A minibinder for ribosomal RNA small subunit methyltransferase G

The target is ribosomal RNA small subunit methyltransferase G from Aurantimonadaceae, or possibly one domain of it. The binding site combines a helix, nearby strands and a loop near the C-terminus.

Target sequence: MERLDVYVAMLTDWQTRMNLVAPSTLGDVWRRHVADSLSLERLLPEFARSVDLGSGGGLPALVIAACRPDRAVDMVESSRKKAAFLAAACAEMGVTGSVHPIRIETAGAVLGRAEVVTARALASLDDLLAMVAPHISRETPCFFQKGRSHEQEIAAATANWKFTMVIHESQVEADSVILEVAGITRRQG

Starting binder, 66 residues: MKEIARIFKLDDEYKEFKPKARIFIDGKTAHIYIKKAPPNLDKLAIDVAKRAAKDIKNLKIKIKFE

Predicted structure:
Amino acid sequence: MERLDVYVAMLTDWQTRMNLVAPSTLGDVWRRHVADSLSLERLLPEFARSVDLGSGGGLPALVIAACRPDRAVDMVESSRKKAAFLAAACAEMGVTGSVHPIRIETAGAVLGRAEVVTARALASLDDLLAMVAPHISRETPCFFQKGRSHEQEIAAATANWKFTMVIHESQVEADSVILEVAGITRRQG
Amino acid sequence: MKEIARIFKLDDEYKEFKPKARIFIDGKTAHIYIKKAPPNLDKLAIDVAKRAAKDIKNLKIKIKFE
């Protein structure tokens, strides 16, 4: 809890200089963003190393790191300004986290070490599967936060991909889900 | 794991995938095997859970797109 207070304070301060979260949610940051990220964190298996793609303002990655401070949480974020925020937040929170200021397309080595992958509001499901499938093992679970269009995204992805999935519905936000995905292979035709 | 359910007659709005979906229950998990997601996948998952929940509490729905 204290680590999350540090995180929220830093988020609020740095938001004045960059868009780390949507402006419409700033007055409710503690409840909306942290609660959603905690619900995702509770679903994660034990891991030594996780990878978060497009980490932005640190959701869910820094919430995961705050709850599991002794675990390696790798954050892939190509914006140097956002990567600087993430690194500063890790230092102030006293958590083990590594910020990789690179594009996801070049993150294969980082993904190759992942025992869990997370992403929030980054890309379509089809694109996310294309990003991770070449680099992770078939047993590595991915947890993707999605909004109201998740059914359409799943339908589009199943045209190109085979995978297993569990849909976790949010009890906090309507229309919000977490897609737990594993066993990803591309359809041959 | 035992297949205890076969392709079921579902509501009419699911009929286009009825012969292509297999559903079975193993413990507290219902497994849905289907090639392509229908437009109303959430409703399918809820329907499977409701049918199974008559006998099983807190059923997990796991979907394999094969």
């Amino acid at each position: 809890m204290e680590r999350l207070d540090v995180y929220v304070a830093m988020l609020t301060d740095w938001q004045t200089r960059m868009n780390l979260v949507a402006p419409s949610t700033l007055g409710d940051v503690w409840r909306r963003h942290v609660a959603d990220s905690l619900s995702l964190e509770r679903l994660l298996p034990e891991f030594a190393r996780s990878v978060d793609l497009g980490s932005g303002g640190g959701l869910p990655a820094l919430v995961i790191a705050a709850c599991r401070p002794d675990r390696a949480v790798d954050m892939v974020e190509s914006s140097r300004k956002k990567a600087a925020f993430l690194a500063a937040a890790c230092a102030e929170m006293g958590v083990t986290g590594s910020v990789h200021p690179i594009r996801i397309e070049t993150a294969g080595a980082v993904l190759g070490r992942a025992e869990v992958v997370t992403a929030r509001a980054l890309a379509s499901l089809d694109d996310l599967l294309a990003m991770v499938a070449p680099h992770i093992s078939r047993e590595t679970p991915c947890f993707f936060q999605k909004g109201r269009s998740h059914e359409q995204e799943i339908a589009a992805a199943t045209a190109n991909w085979k995978f297993t999935m569990v849909i976790h519905e949010s009890q906090v936000e309507a229309d919000s889900v977490i897609l737990e995905v594993a066993g990803i292979t591309r359809r041959q035709g | 794991m035992k297949e205890i359910a076969r392709i079921f007659k579902l509501d009419d709005e699911y009929k286009e995938f009825k012969p292509k979906a297999r559903i079975f229950i193993d413990g507290k998990t219902a497994h849905i095997y289907i090639k392509k997601a229908p437009p109303n996948l959430d409703k399918l998952a809820i329907d499977v859970a409701k049918r199974a929940a008559k006998d099983i509490k807190n059923l997990k729905i796991k979907i394999k797109f094969e």

All structures and outcomes here come from computational prediction, not measurement, and real binding may differ. The binder starts with its third helix beside target H150, E151 and I154, and its third strand paired with target F163 and M165. Every substitution is in the binder, and each trial is compared with the parent sequence, the best design up to that point.

What do K43I and K62I do together? K43 grazes target E151, and K62 rests against target V166. The pair is predicted to be beneficial and enters the parent sequence. I43 sits more fully against E151, while I62 keeps the V166 contact. Binder K36 also reaches target R187, though K35 and A37 lose contacts. Isoleucine plausibly suits valine and the carbon stem of glutamate, but neither substitution is tested alone.

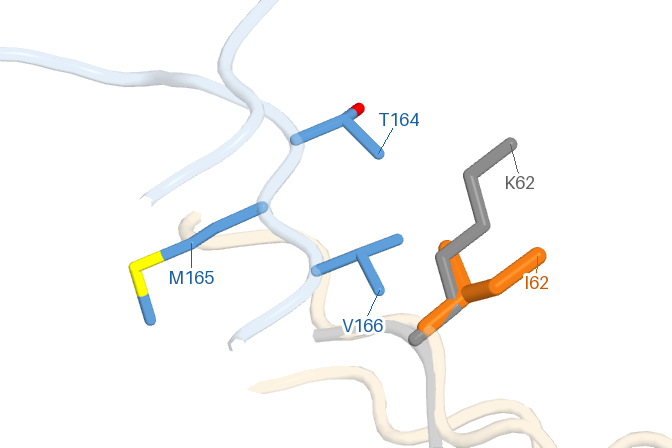
K62I is shown near target T164, M165 and V166, with the old side chain gray, the new one orange and target residues blue. Throughout, dashed lines are the polar contacts of just the one model drawn; the text counts only contacts that most of the models share.

How do K36D, N40Y and E66D fare? K36 lies against target R187, N40 brushes target E151 and A155, and the backbone of E66 hydrogen-bonds to R187. Predicted binding is improved, and all three are kept. D36 has no lasting contact, Y40 rests on target Q152 and A155, and D66 adds a salt bridge to target K162. More acidic character near two basic residues may help, as may the tyrosine's broad surface.

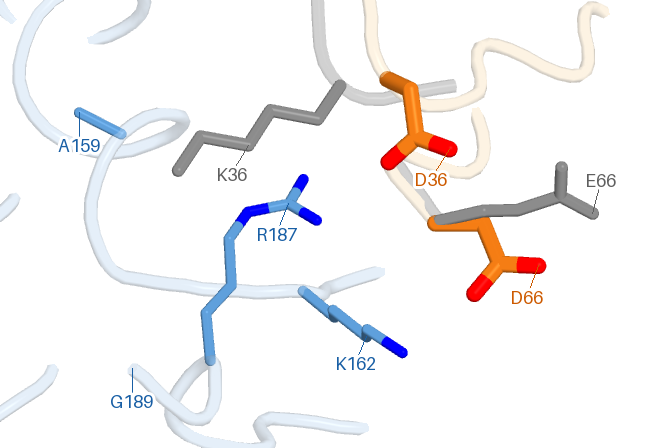
E66D and K36D are shown with target A159, K162, R187 and G189.

What follows from D47H, K54R, I61V and K64H? D47 and K54 have no stable target contact, I61 skims target M165, V166 and I167, and K64 skims target F163 and T164. The variant outperforms in silico and becomes the parent sequence. H47 hydrogen-bonds to target E151, R54 forms a salt bridge with target E169, H64 settles against T164, and V61 remains peripheral. Elsewhere, binder D36 pairs with target R187 and binder D42 engages target A155 and T158, while Y40 loses its contacts. A better match to the target's glutamates is a likely contributor.

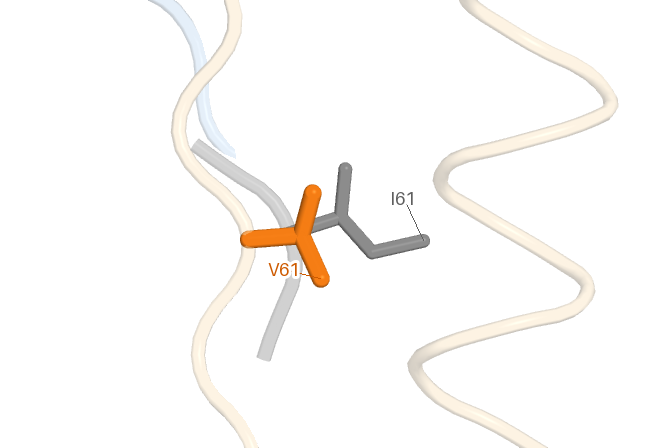
I61V is shown, with no target residue close enough to draw.

Does I7V matter? I7, in the first helix, makes no regular contact with the target. The substitution is predicted to be neutral and is not kept. V7 is equally uninvolved, so the interface probably feels little of the missing methyl group.

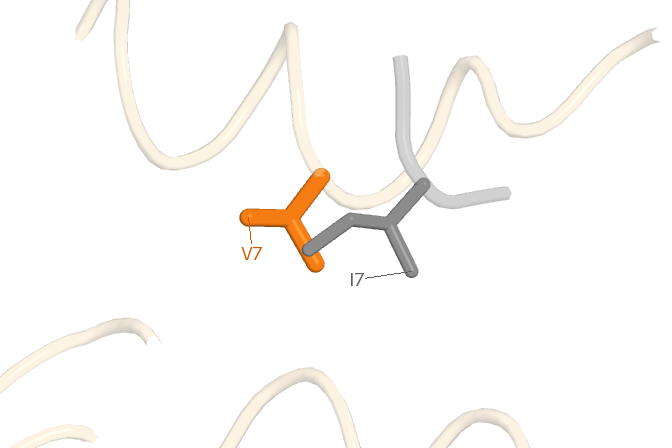
I7V is shown, with no target residue within drawing range.

What about L10H? L10 is a loop residue with no stable target contact. The variant is expected to be a stronger binder, and H10 joins the parent sequence. Histidine makes no lasting contact either, so the contacts do not explain the gain.

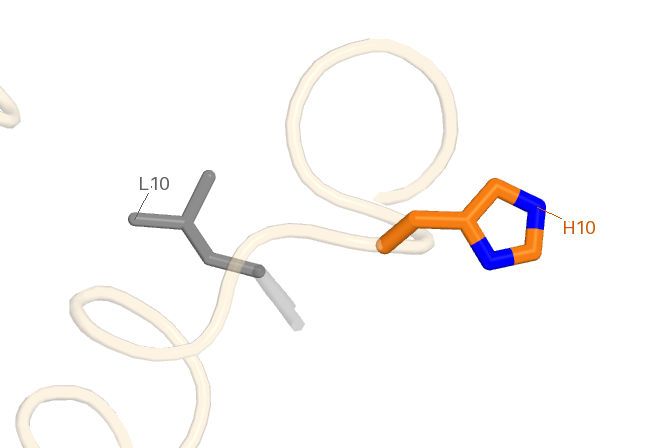
L10H is shown with the old binder laid onto the new pose and no target residue near enough to draw.

What happens with F65M? F65, on the third strand, nestles against target I154, T158, F163 and M165 and shares a backbone hydrogen bond with F163. Predicted binding is greatly reduced, and F65 stays. The binder shifts, M65 finds no stable contact, and binder D36 and D42 lose their links to target R187 and T158. Methionine is hydrophobic too, so this patch probably favors the shape and rigidity of a ring.

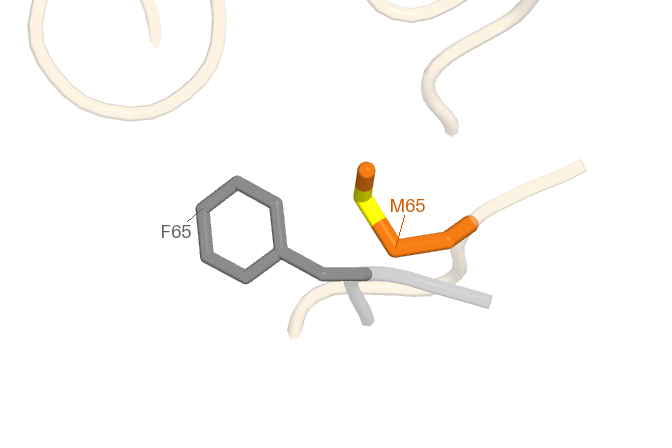
F65M is shown with the old binder laid onto the new pose and no target residue near enough to draw.

How does K50H compare? K50, in the third helix, lies along target H150, I167 and E169, hydrogen-bonds to H150 and forms a salt bridge with target E151. The substitution is predicted to be strongly deleterious and is dropped. H50 hydrogen-bonds to H150 and E169 and still touches I167, but the salt bridge is gone. Shorter and mostly uncharged, histidine seems a poor replacement for lysine between two glutamates.

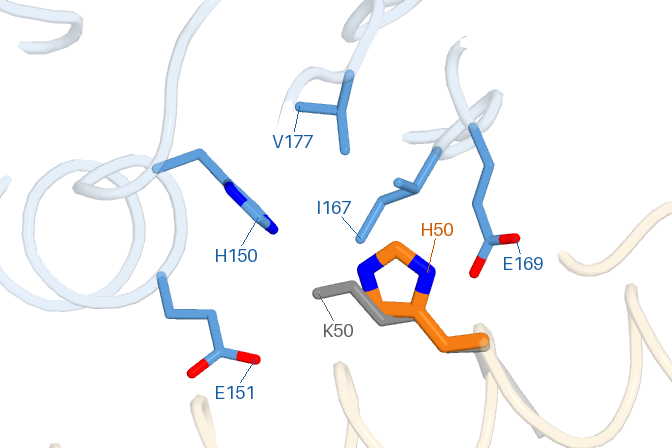
K50H is shown among target H150, E151, I167, E169 and V177.

What is the effect of P39A? P39, early in the third helix, only brushes target A155. Predicted binding is essentially unchanged, and the parent sequence stands. A39 makes the same light contact, suggesting that the proline ring is not essential.

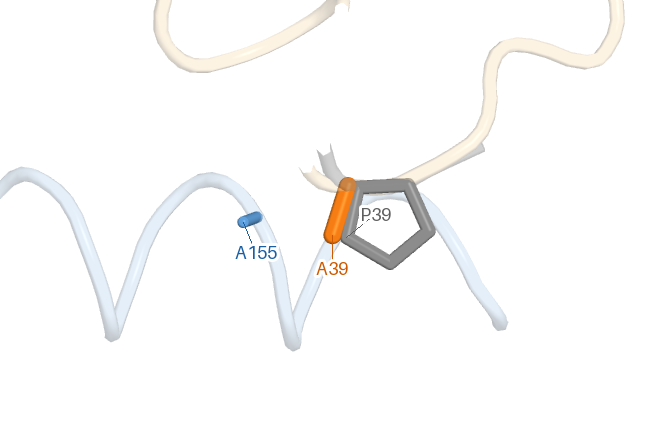
P39A is shown beside target A155.

What do D36F, I43E, K50I and F65A do as a set? D36 pairs with target R187, I43 leans on target E151, K50 forms its salt bridge to E151, and F65 covers the hydrophobic patch. The variant underperforms badly in silico and is discarded. In a shifted pose, F36 just grazes R187, E43 moves to target Q152 and A155, and I50 touches E151 and target I167 without a charge to offer. A65 keeps the backbone bond but no longer reaches target I154 or M165. Losing both salt bridges and the ring probably outweighs a new bridge from binder R54 to E151.

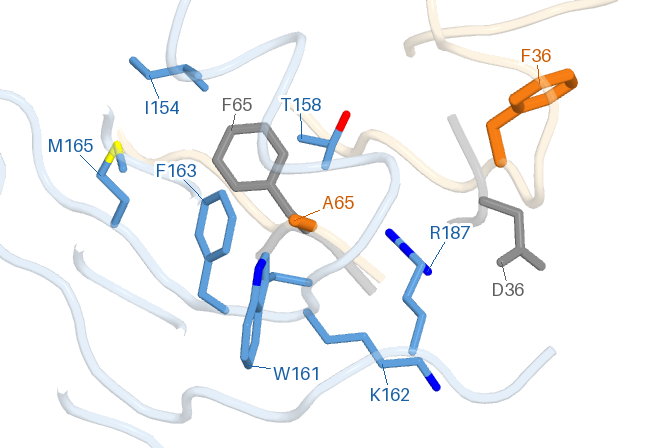
F65A and D36F are shown with target I154, T158, W161, K162, F163, M165 and R187.

Does K28R make a difference? K28 sits in a loop without consistent target contact. The exchange is predicted to be neutral, so lysine stays. R28 also leaves the target alone and preserves the charge, which likely explains the result.

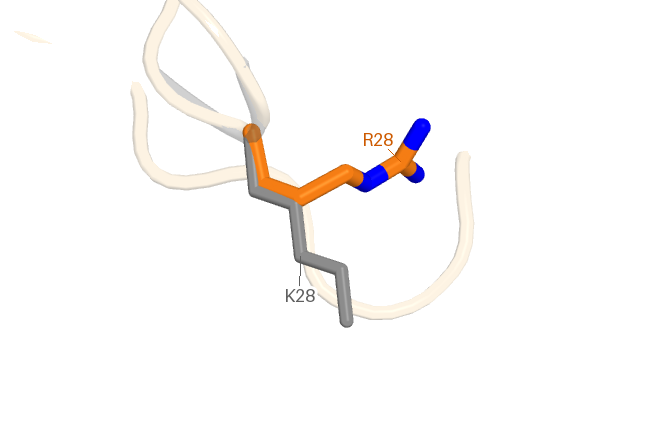
K28R is shown, with no target residue close enough to draw.

How do I43Y, H47Y, K50Q and I63S perform? I43, H47 and K50 all engage target E151, while I63 pairs with target M165 through the backbone. This design is expected to be a much weaker binder and is set aside. Y43 hydrogen-bonds to target H150 and touches E151 and target I167, and S63 keeps the backbone pairing. However, Y47 and Q50 lose hold of the target, and binder D36 and D42 lose contacts too. Removing the polar partners of E151 is a plausible cause, though no substitution is isolated.

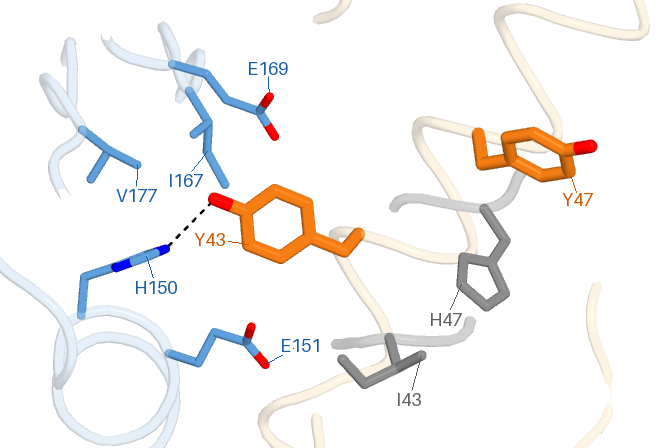
I43Y and H47Y are shown near target H150, E151, I167, E169 and V177, with the old binder laid onto the new pose.

What comes of D42N, K50A, I62Q and F65Y? D42 hydrogen-bonds to target T158, K50 pairs with target E151, I62 rests on target V166, and F65 sits against target I154 and F163. Predicted binding falls sharply, and the set is rejected. The binder cannot be placed reliably, so new contacts are unknown. Losing the lysine may contribute, given the K50H result.

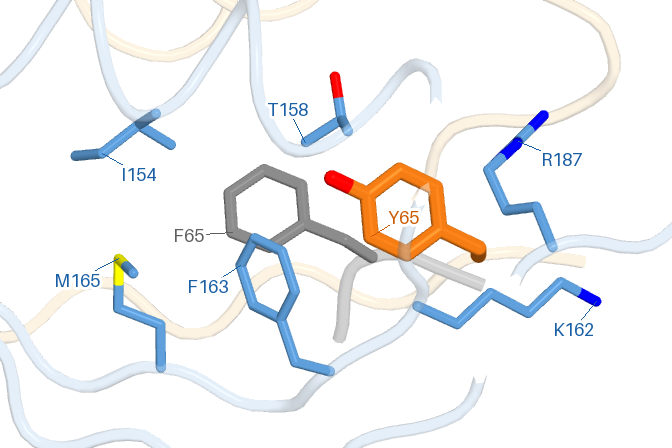
F65Y is shown with target I154, T158, K162, F163, M165 and R187.

What about D42N, H47N, F65K and D66E? D42 and H47 hydrogen-bond to target T158 and E151 respectively, F65 occupies the hydrophobic patch, and the D66 backbone bonds to target R187. The combination is predicted to be highly deleterious and is not adopted. The binder takes a different pose in which none of the new residues holds a contact. A charged lysine probably suits the patch poorly, although the other substitutions may share responsibility.

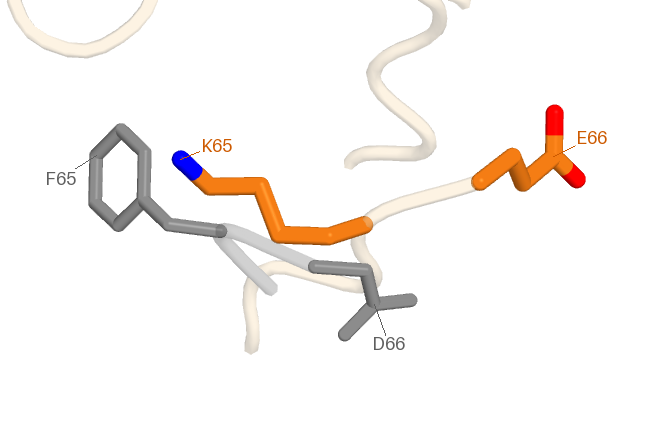
F65K and D66E are shown with the old binder laid onto the new pose and no target residue near enough to draw.

How do P39I, D42E and I63T fare? P39 grazes target A155, D42 sits against target A155 and T158, and I63 bonds to the backbone of target M165. The variant underperforms by a wide margin in silico, leaving the parent sequence in place. No dependable arrangement of the complex emerges. A longer acid may fit poorly beside T158, but that is conjecture.

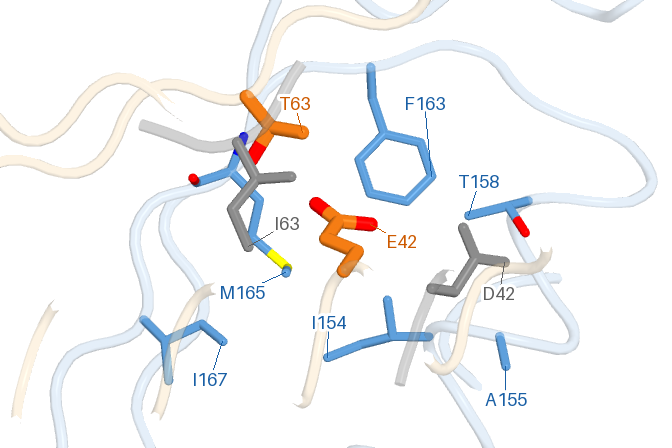
D42E and I63T are shown near target I154, A155, T158, F163, M165 and I167, with the variant laid onto the earlier design's pose.

What do P39Y, I43V and F65Y do? P39 brushes target A155, I43 rests against target E151, and F65 lies on the patch around target F163. The design is expected to be a far weaker binder and is not retained. Y39 has no stable contact, while V43 and Y65 preserve their predecessors' contacts. Binder D36 loses its salt bridge to target R187, and binder D42 loses target A155 and T158. These indirect losses may matter, but cannot be traced to one substitution.

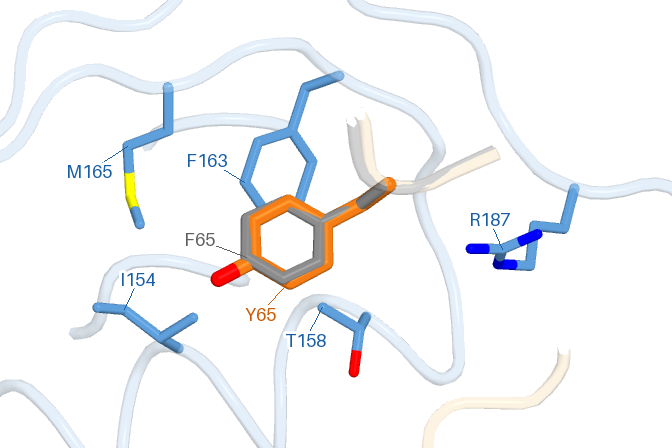
F65Y is shown with target I154, T158, F163, M165 and R187.

The best design overall is the one reached with L10H, which also carries K36D, N40Y, K43I, D47H, K54R, I61V, K62I, K64H and E66D. It is predicted to bind far better than the start, with a confidently modelled interface.

Final binder: MKEIARIFKHDDEYKEFKPKARIFIDGKTAHIYIKDAPPYLDILAIHVAKRAARDIKNLKVIIHFD

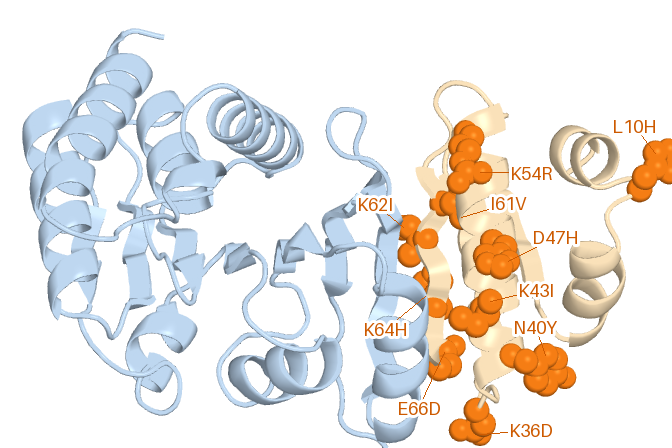
The whole final complex is shown with the target pale blue, the binder pale orange and side chains that differ from the start as orange spheres.

For this target, the predictions most clearly favor two binder residues: phenylalanine at 65 against target I154, T158, F163 and M165, and lysine at 50 reaching target E151. Around them they favor backbone pairing from binder positions 63 and 65, and hydrophobic side chains at 43, 46 and 62 against target E151, I154, I167 and V166. With less direct evidence, they favor binder H47 and R54 facing target E151 and E169, and aspartates at 36 and 42 facing target R187 and T158. They disfavor removing the ring at 65 or the positive charge at 50, and every variant that alters D42 also does poorly, though always alongside other substitutions.